The target was a gamma-glutamylcyclotransferase family protein from Planctomycetota, or possibly one domain of it. Its binding site combined a patch of beta strands with neighbouring loops, and the binder was a 63-residue minibinder of three helices.

Target sequence: MDVEEELITIFVYGTLKRGDCRHHVVSRFHFLGEAVTQPVYRLFHLGSYPGLVEVAEDGSEVQGELYAIDPERIREVDEIEGVEAGLYQRVPVQLQSPWRISGAETYLYLGDVSHAKDLGTHWEVAES

Starting binder sequence: PRFSETQRVALRIFLREIGRRKGPEAKERAERRFEEVEEAGGTEEAFWRFLAYLEEVAEAPNQ

The two are predicted to dock like this:
């Protein structure tokens, strides 16, 4: 069927990734593949979860995964990511090839990272 | 072999963006090319090459 023009592409970089504790939130949707961001973000360790922030300089190429999600379900993901509470915001994300035109969005962390450890390119699933 | 359901979802997302950036005629041309690639064999390698191709089409300057 040639009508799925409304699917929403989401880049996940933390606890929603395959093998991590909250993966069940996205596991029923289409896993499109692995992706890497343009170097305009930094990834921080916030305890039991990471946070991605946008930066003007010295950003990292952050590794993650892309999922295609039904638009009727995006509010469920937003709730789990704390969007209503102001913890994260869903925004467009800049990805590297071959995903530059995917229209992907991600969850940017809105809190204070001034004392958080910079994780560089990826969140390690095996230590959860 | 045909592309998997998940691969077709990714390709449809890209074709939508082609239509948005380059118009319906460009989307139709890309859809015809998609069919040709799939008929020649919908392998994993063909999928990645075709995504890269669609990316170039969408990002090419007009003309």

All structures and outcomes here came from a computational model, so they are plausible predictions that no experiment has checked.

On the target, the strands presented His30, Phe31 and Leu32. One loop ran through Ser97, Pro98, Trp99, Arg100, Ile101 and Ser102, and an acidic stretch near the N-terminus included Asp2, Glu4, Glu5 and Glu6. The binder's first helix reached all three regions, while its third lay against the Trp99 loop. Each variant was made from the best design so far, the incumbent, and compared with it.

The first mutation was Glu17Ile, in binder helix 1, where the glutamate rested against the target's Ile101. The variant scored about level with the starting design, which remained the incumbent. Isoleucine touched both Ile101 and Ser102, and binder Arg20 gained a salt bridge to target Glu6, but binder Arg16 lost its hydrogen bond to the backbone of target Glu5. These changes may have cancelled out.

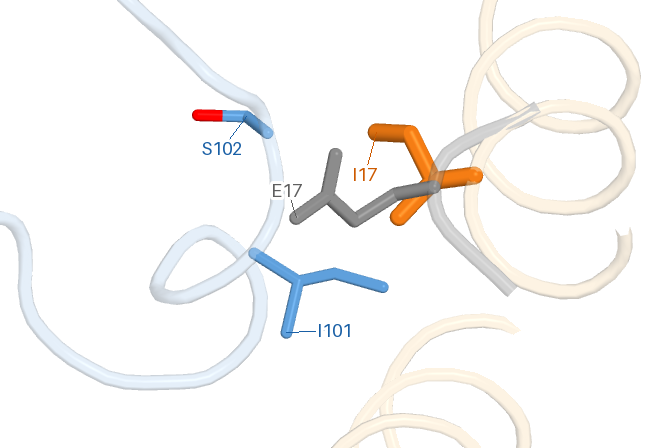
Glu17Ile near target Ile101 and Ser102, with the old side chain in gray, the new one in orange and target residues in blue. In every panel, a dashed line is a polar contact in that particular model; the text goes by what most predictions agree on, which may be fewer bonds.

Arg12Lys altered a helix 1 residue that had no lasting contact with the target. Predicted binding was essentially unchanged, and the mutation was not kept. Lysine lay against target Glu4 and preserved the positive charge beside the acidic stretch, which may explain why it was tolerated.

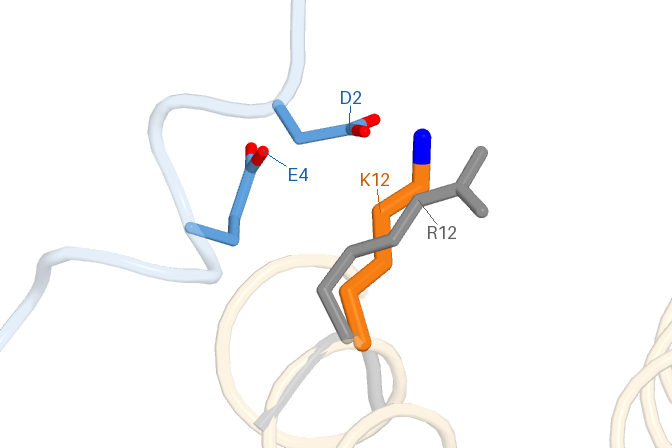
Arg12Lys with target Asp2 and Glu4.

In Arg21His, histidine replaced a helix 1 arginine that leaned on target Ile101. This variant was predicted to bind worse. Histidine made no stable contact, and binder Glu59 also came away from Ile101, although binder Glu17 picked up target Gly103. The shorter side chain probably lacked the necessary reach.

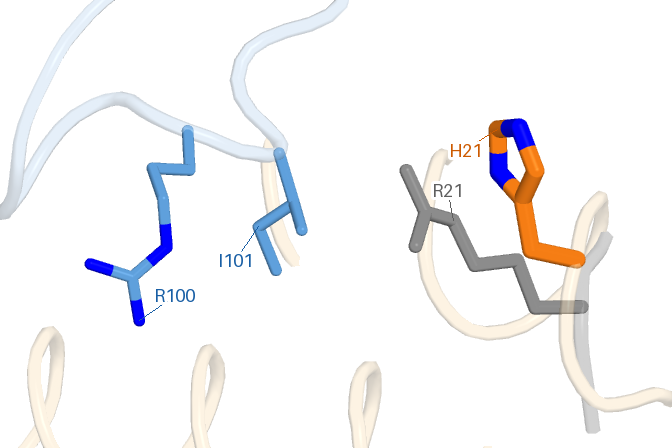
Arg21His with target Arg100 and Ile101.

Arg12Glu reversed the charge at binder position 12, where arginine had no regular partner on the target. It scored below the incumbent. Glutamate found no partner either, and binder Leu51 lost touch with target Pro98. Since lysine had been tolerated, repulsion from the target's acidic stretch was a likely cause: charge can matter without direct contact.

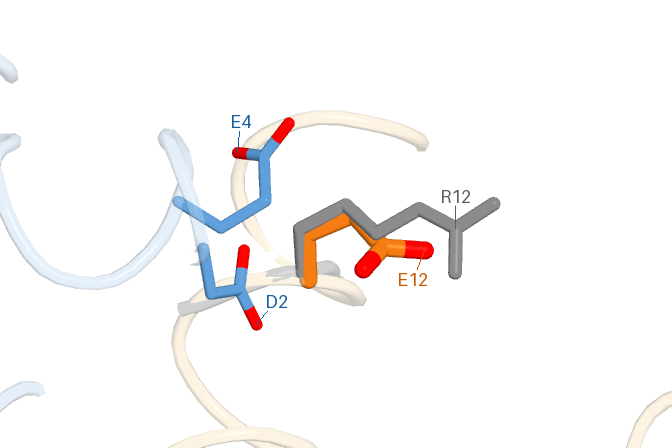
Arg12Glu with target Asp2 and Glu4.

Ile13Val trimmed one carbon from a helix 1 side chain that sat against target Ser102. The mutation was predicted to diminish binding. Valine still met Ser102, so the contacts offered no explanation, though it may have filled the space less completely.

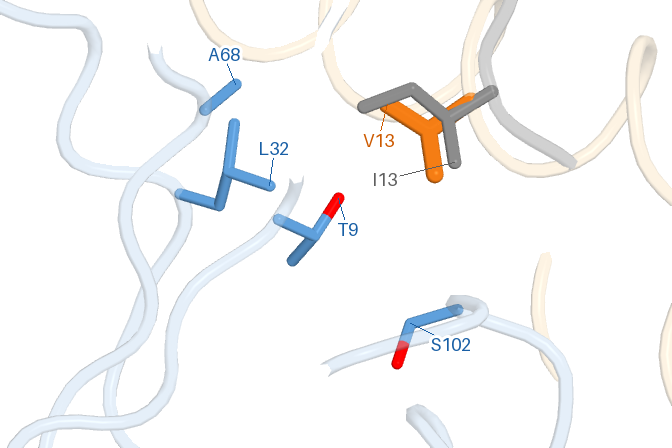
Ile13Val with target Thr9, Leu32, Ala68 and Ser102.

Next came Arg16Gln, also in helix 1. The arginine lay along target Glu5 and hydrogen-bonded to the backbone of Glu5 and Leu7. The variant scored below the incumbent. Glutamine made neither bond and rested on target Glu6. Binder Arg12 took over the bond to Glu5 and binder Arg20 paired with Glu6, but binder Leu51 slipped off the target's Pro98 and Trp99. The cost may have come from this wider rearrangement as well as from the local loss.

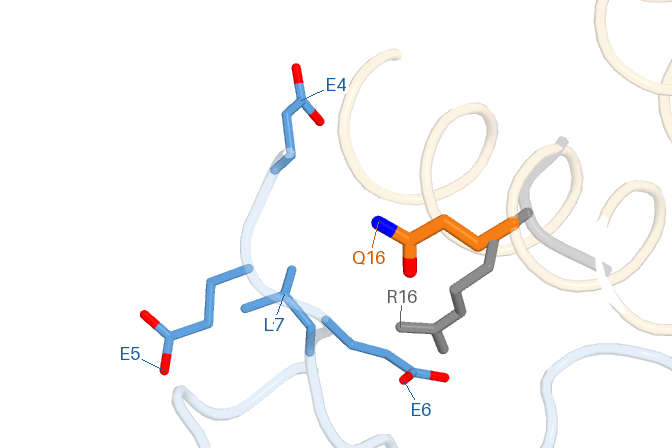
Arg16Gln with target Glu4, Glu5, Glu6 and Leu7.

Arg21Ser put a very small residue in place of the binder arginine that touched target Ile101. It was predicted to bind worse. As with histidine, the side chain had no consistent contact, binder Glu59 left Ile101, and binder Glu17 met target Gly103. Insufficient length was again a plausible reason.

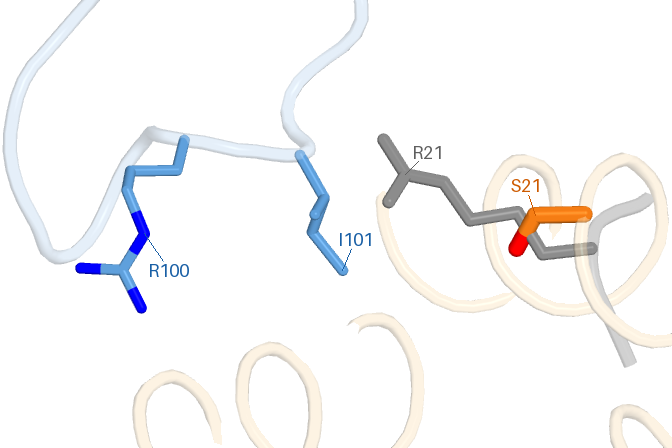
Arg21Ser with target Arg100 and Ile101.

With Arg21Gln, the same arginine against target Ile101 gave way to a flexible, neutral side chain. The result fell below the incumbent in score. Glutamine only grazed Ile101, and binder Glu59 once more lost its contact there. Histidine, serine and glutamine all gave up both length and a firm positive charge, so either could have mattered. Arginine perhaps also helped to position Glu59.

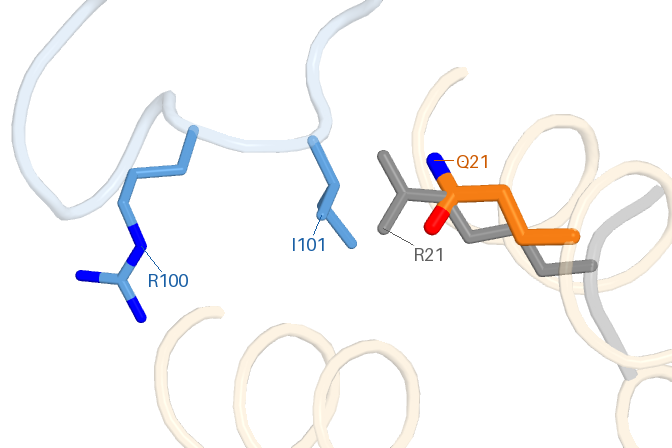
Arg21Gln with target Arg100 and Ile101.

Ala52Tyr placed an aromatic ring in binder helix 3, where alanine had made no sustained contact. This variant was predicted to bind better and became the incumbent. Tyrosine settled against target Ser97 and Pro98. Aromatic rings pack well on proline, and this one probably covered surface that alanine could not reach, extending the patch formed by binder Trp48 and Leu51.

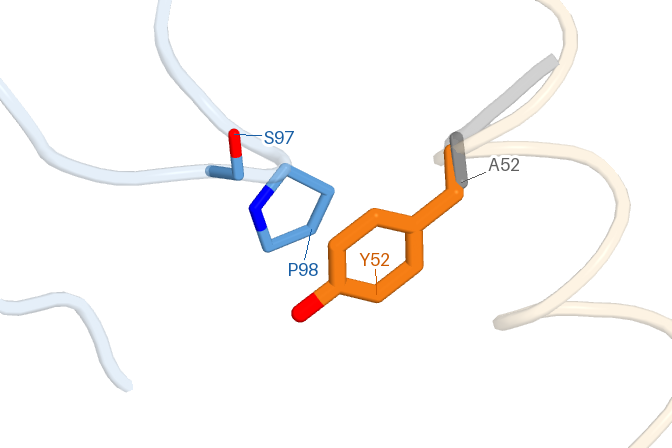
Ala52Tyr with target Ser97 and Pro98.

Thr6Asn changed a residue early in helix 1 that rested on target Leu32. It was predicted to boost binding and was carried forward with Tyr52 as the new incumbent. Asparagine hydrogen-bonded to target His30 and lay against His30 and Phe31, while binder Val9 and Ala10 moved into contact with Leu32. The gain likely came from a better division of work, with an amide meeting the histidine and nonpolar groups covering the leucine.

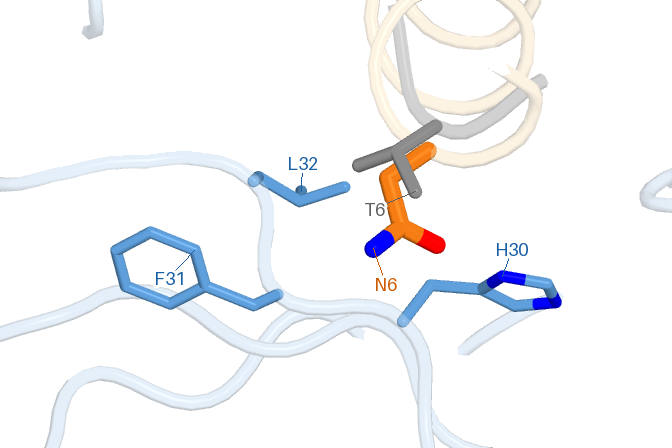
Thr6Asn with target His30, Phe31 and Leu32.

Lys27Arg lay in binder helix 2. The lysine had formed a salt bridge with target Glu5 in the starting design, but had no dependable contact in the incumbent. The variant scored about the same and was set aside. Arginine did not engage the target either, and it kept the charge, so presumably little had changed.

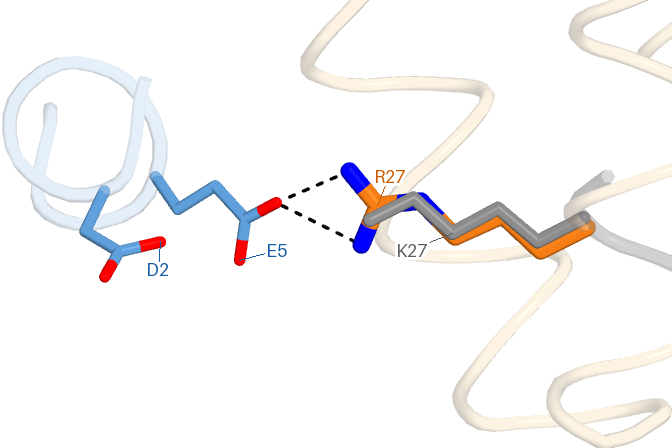
Lys27Arg with target Asp2 and Glu5.

Glu28Ala removed a charge from the next position in helix 2, which did not touch the target. It made no appreciable difference to predicted binding, and the incumbent stood. Alanine was likewise out of contact, and as a good helix former it probably left the fold undisturbed.

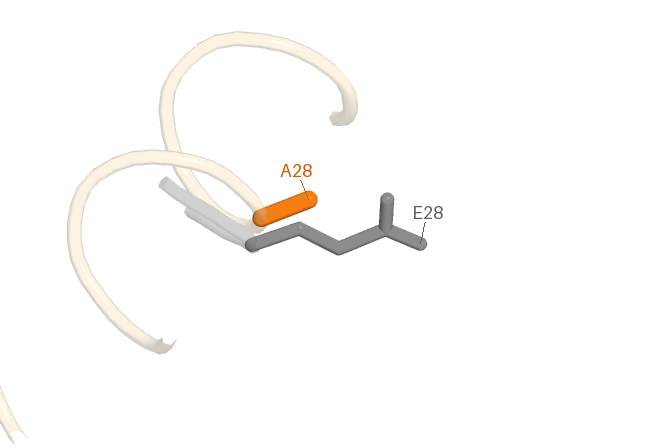
Glu28Ala, with no target residue near enough to be drawn.

Val9Asn exchanged a helix 1 valine, nestled against target His30 and Leu32, for a polar residue of similar size. This variant was predicted to bind far worse. Asn9 hydrogen-bonded to His30 but no longer covered Leu32. Binder Asn6 lost His30 and bonded to the backbone of target Phe31, and binder Ile13 touched target Ser102. The new hydrogen bond thus seemed merely to displace an existing one, at the price of hydrophobic packing. Asparagine had suited position 6, yet did not suit the position one turn along.

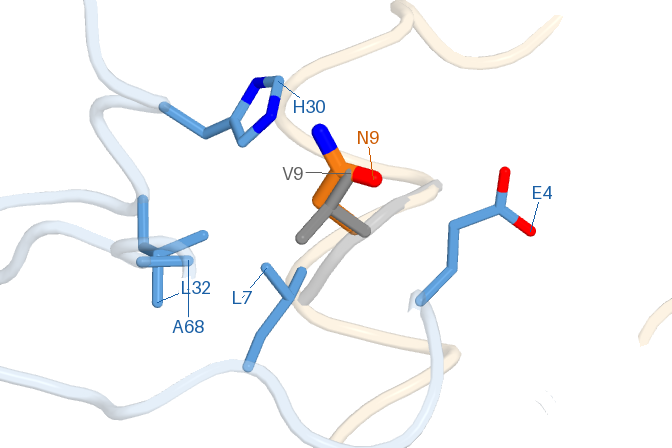
Val9Asn with target Glu4, Leu7, His30, Leu32 and Ala68.

Glu44Asp shortened an acidic residue in helix 3 that stood clear of the target. The variant scored on a par with the incumbent and was not retained. Aspartate also made no contact, as might be expected of a conservative change away from the interface.

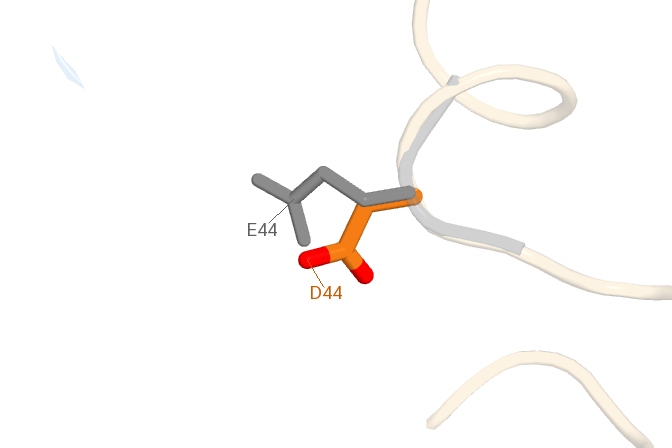
Glu44Asp, with no target residue within drawing range.

Arg16Met returned to binder position 16, where arginine now lay against target Glu5 and Glu6 without its earlier backbone hydrogen bonds. Predicted binding stayed much the same, so arginine remained. Methionine only brushed target Glu4 and Glu6. Glutamine had been costly here, but in a design where arginine still made those bonds. The position's importance may therefore have depended on the rest of the binder, although the two replacements were never compared in the same background.

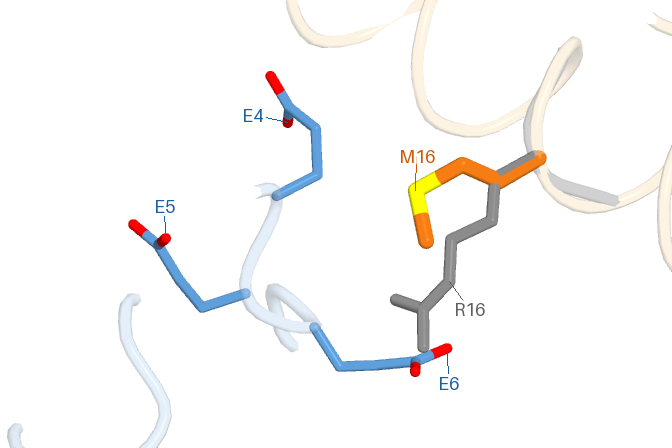
Arg16Met with target Glu4, Glu5 and Glu6.

Phe14Val replaced a helix 1 ring that spanned the target's Pro98, Trp99, Ile101 and Ser102. The mutation was predicted to diminish binding. Valine reached only Ile101. Binder Arg16 regained its bond to the backbone of target Leu7, and binder Lys27 its salt bridge with target Glu5, but these polar contacts apparently could not make up for the lost packing against the loop.

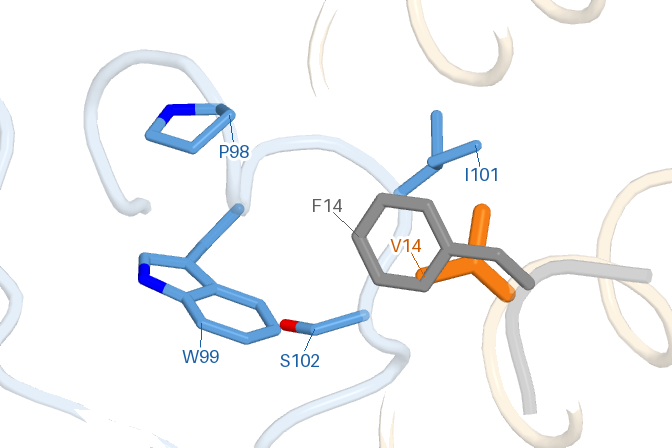
Phe14Val with target Pro98, Trp99, Ile101 and Ser102.

The best design overall carried Thr6Asn and Ala52Tyr. It scored far above the starting design, and its interface was predicted with confidence.

Final binder sequence: PRFSENQRVALRIFLREIGRRKGPEAKERAERRFEEVEEAGGTEEAFWRFLYYLEEVAEAPNQ

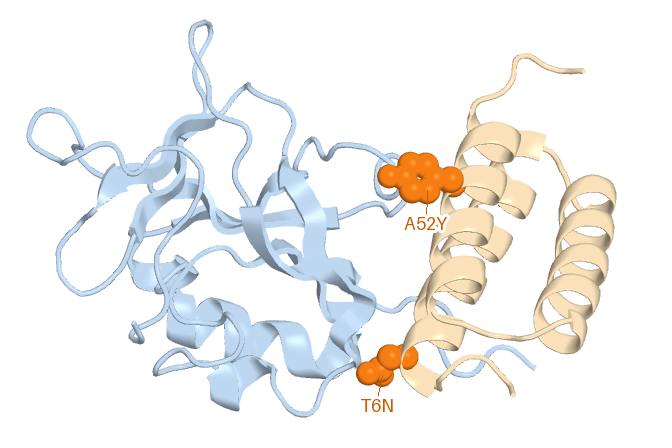
The whole final complex, with the target in pale blue, the binder in pale orange and the side chains that differ from the start as orange spheres.

For this target, the predictions favored broad nonpolar cover of the Trp99 loop. On the binder, that meant aromatic rings at positions 14 and 52, alongside Trp48 and Leu51, and a long arginine at 21 reaching target Ile101. Binder Glu55 hydrogen-bonded to target Ser97 and the loop backbone, and binder Glu59 formed a salt bridge with target Arg100, though neither was tested by mutation. On the strands, the favored arrangement was an amide at binder position 6 for target His30, with nonpolar Val9 and Ala10 over target Leu32. Near the acidic stretch, a positive charge was preferred at binder position 12, whose arginine paired with target Asp2 in the final model.

The changes tried at binder positions 17, 27, 28 and 44 mattered little, while position 16 tolerated methionine in one background but not glutamine in another. The predictions argued against smaller side chains at 13, 14 and 21, against a negative charge at 12, and most strongly against trading the hydrophobic valine at 9 for polar asparagine.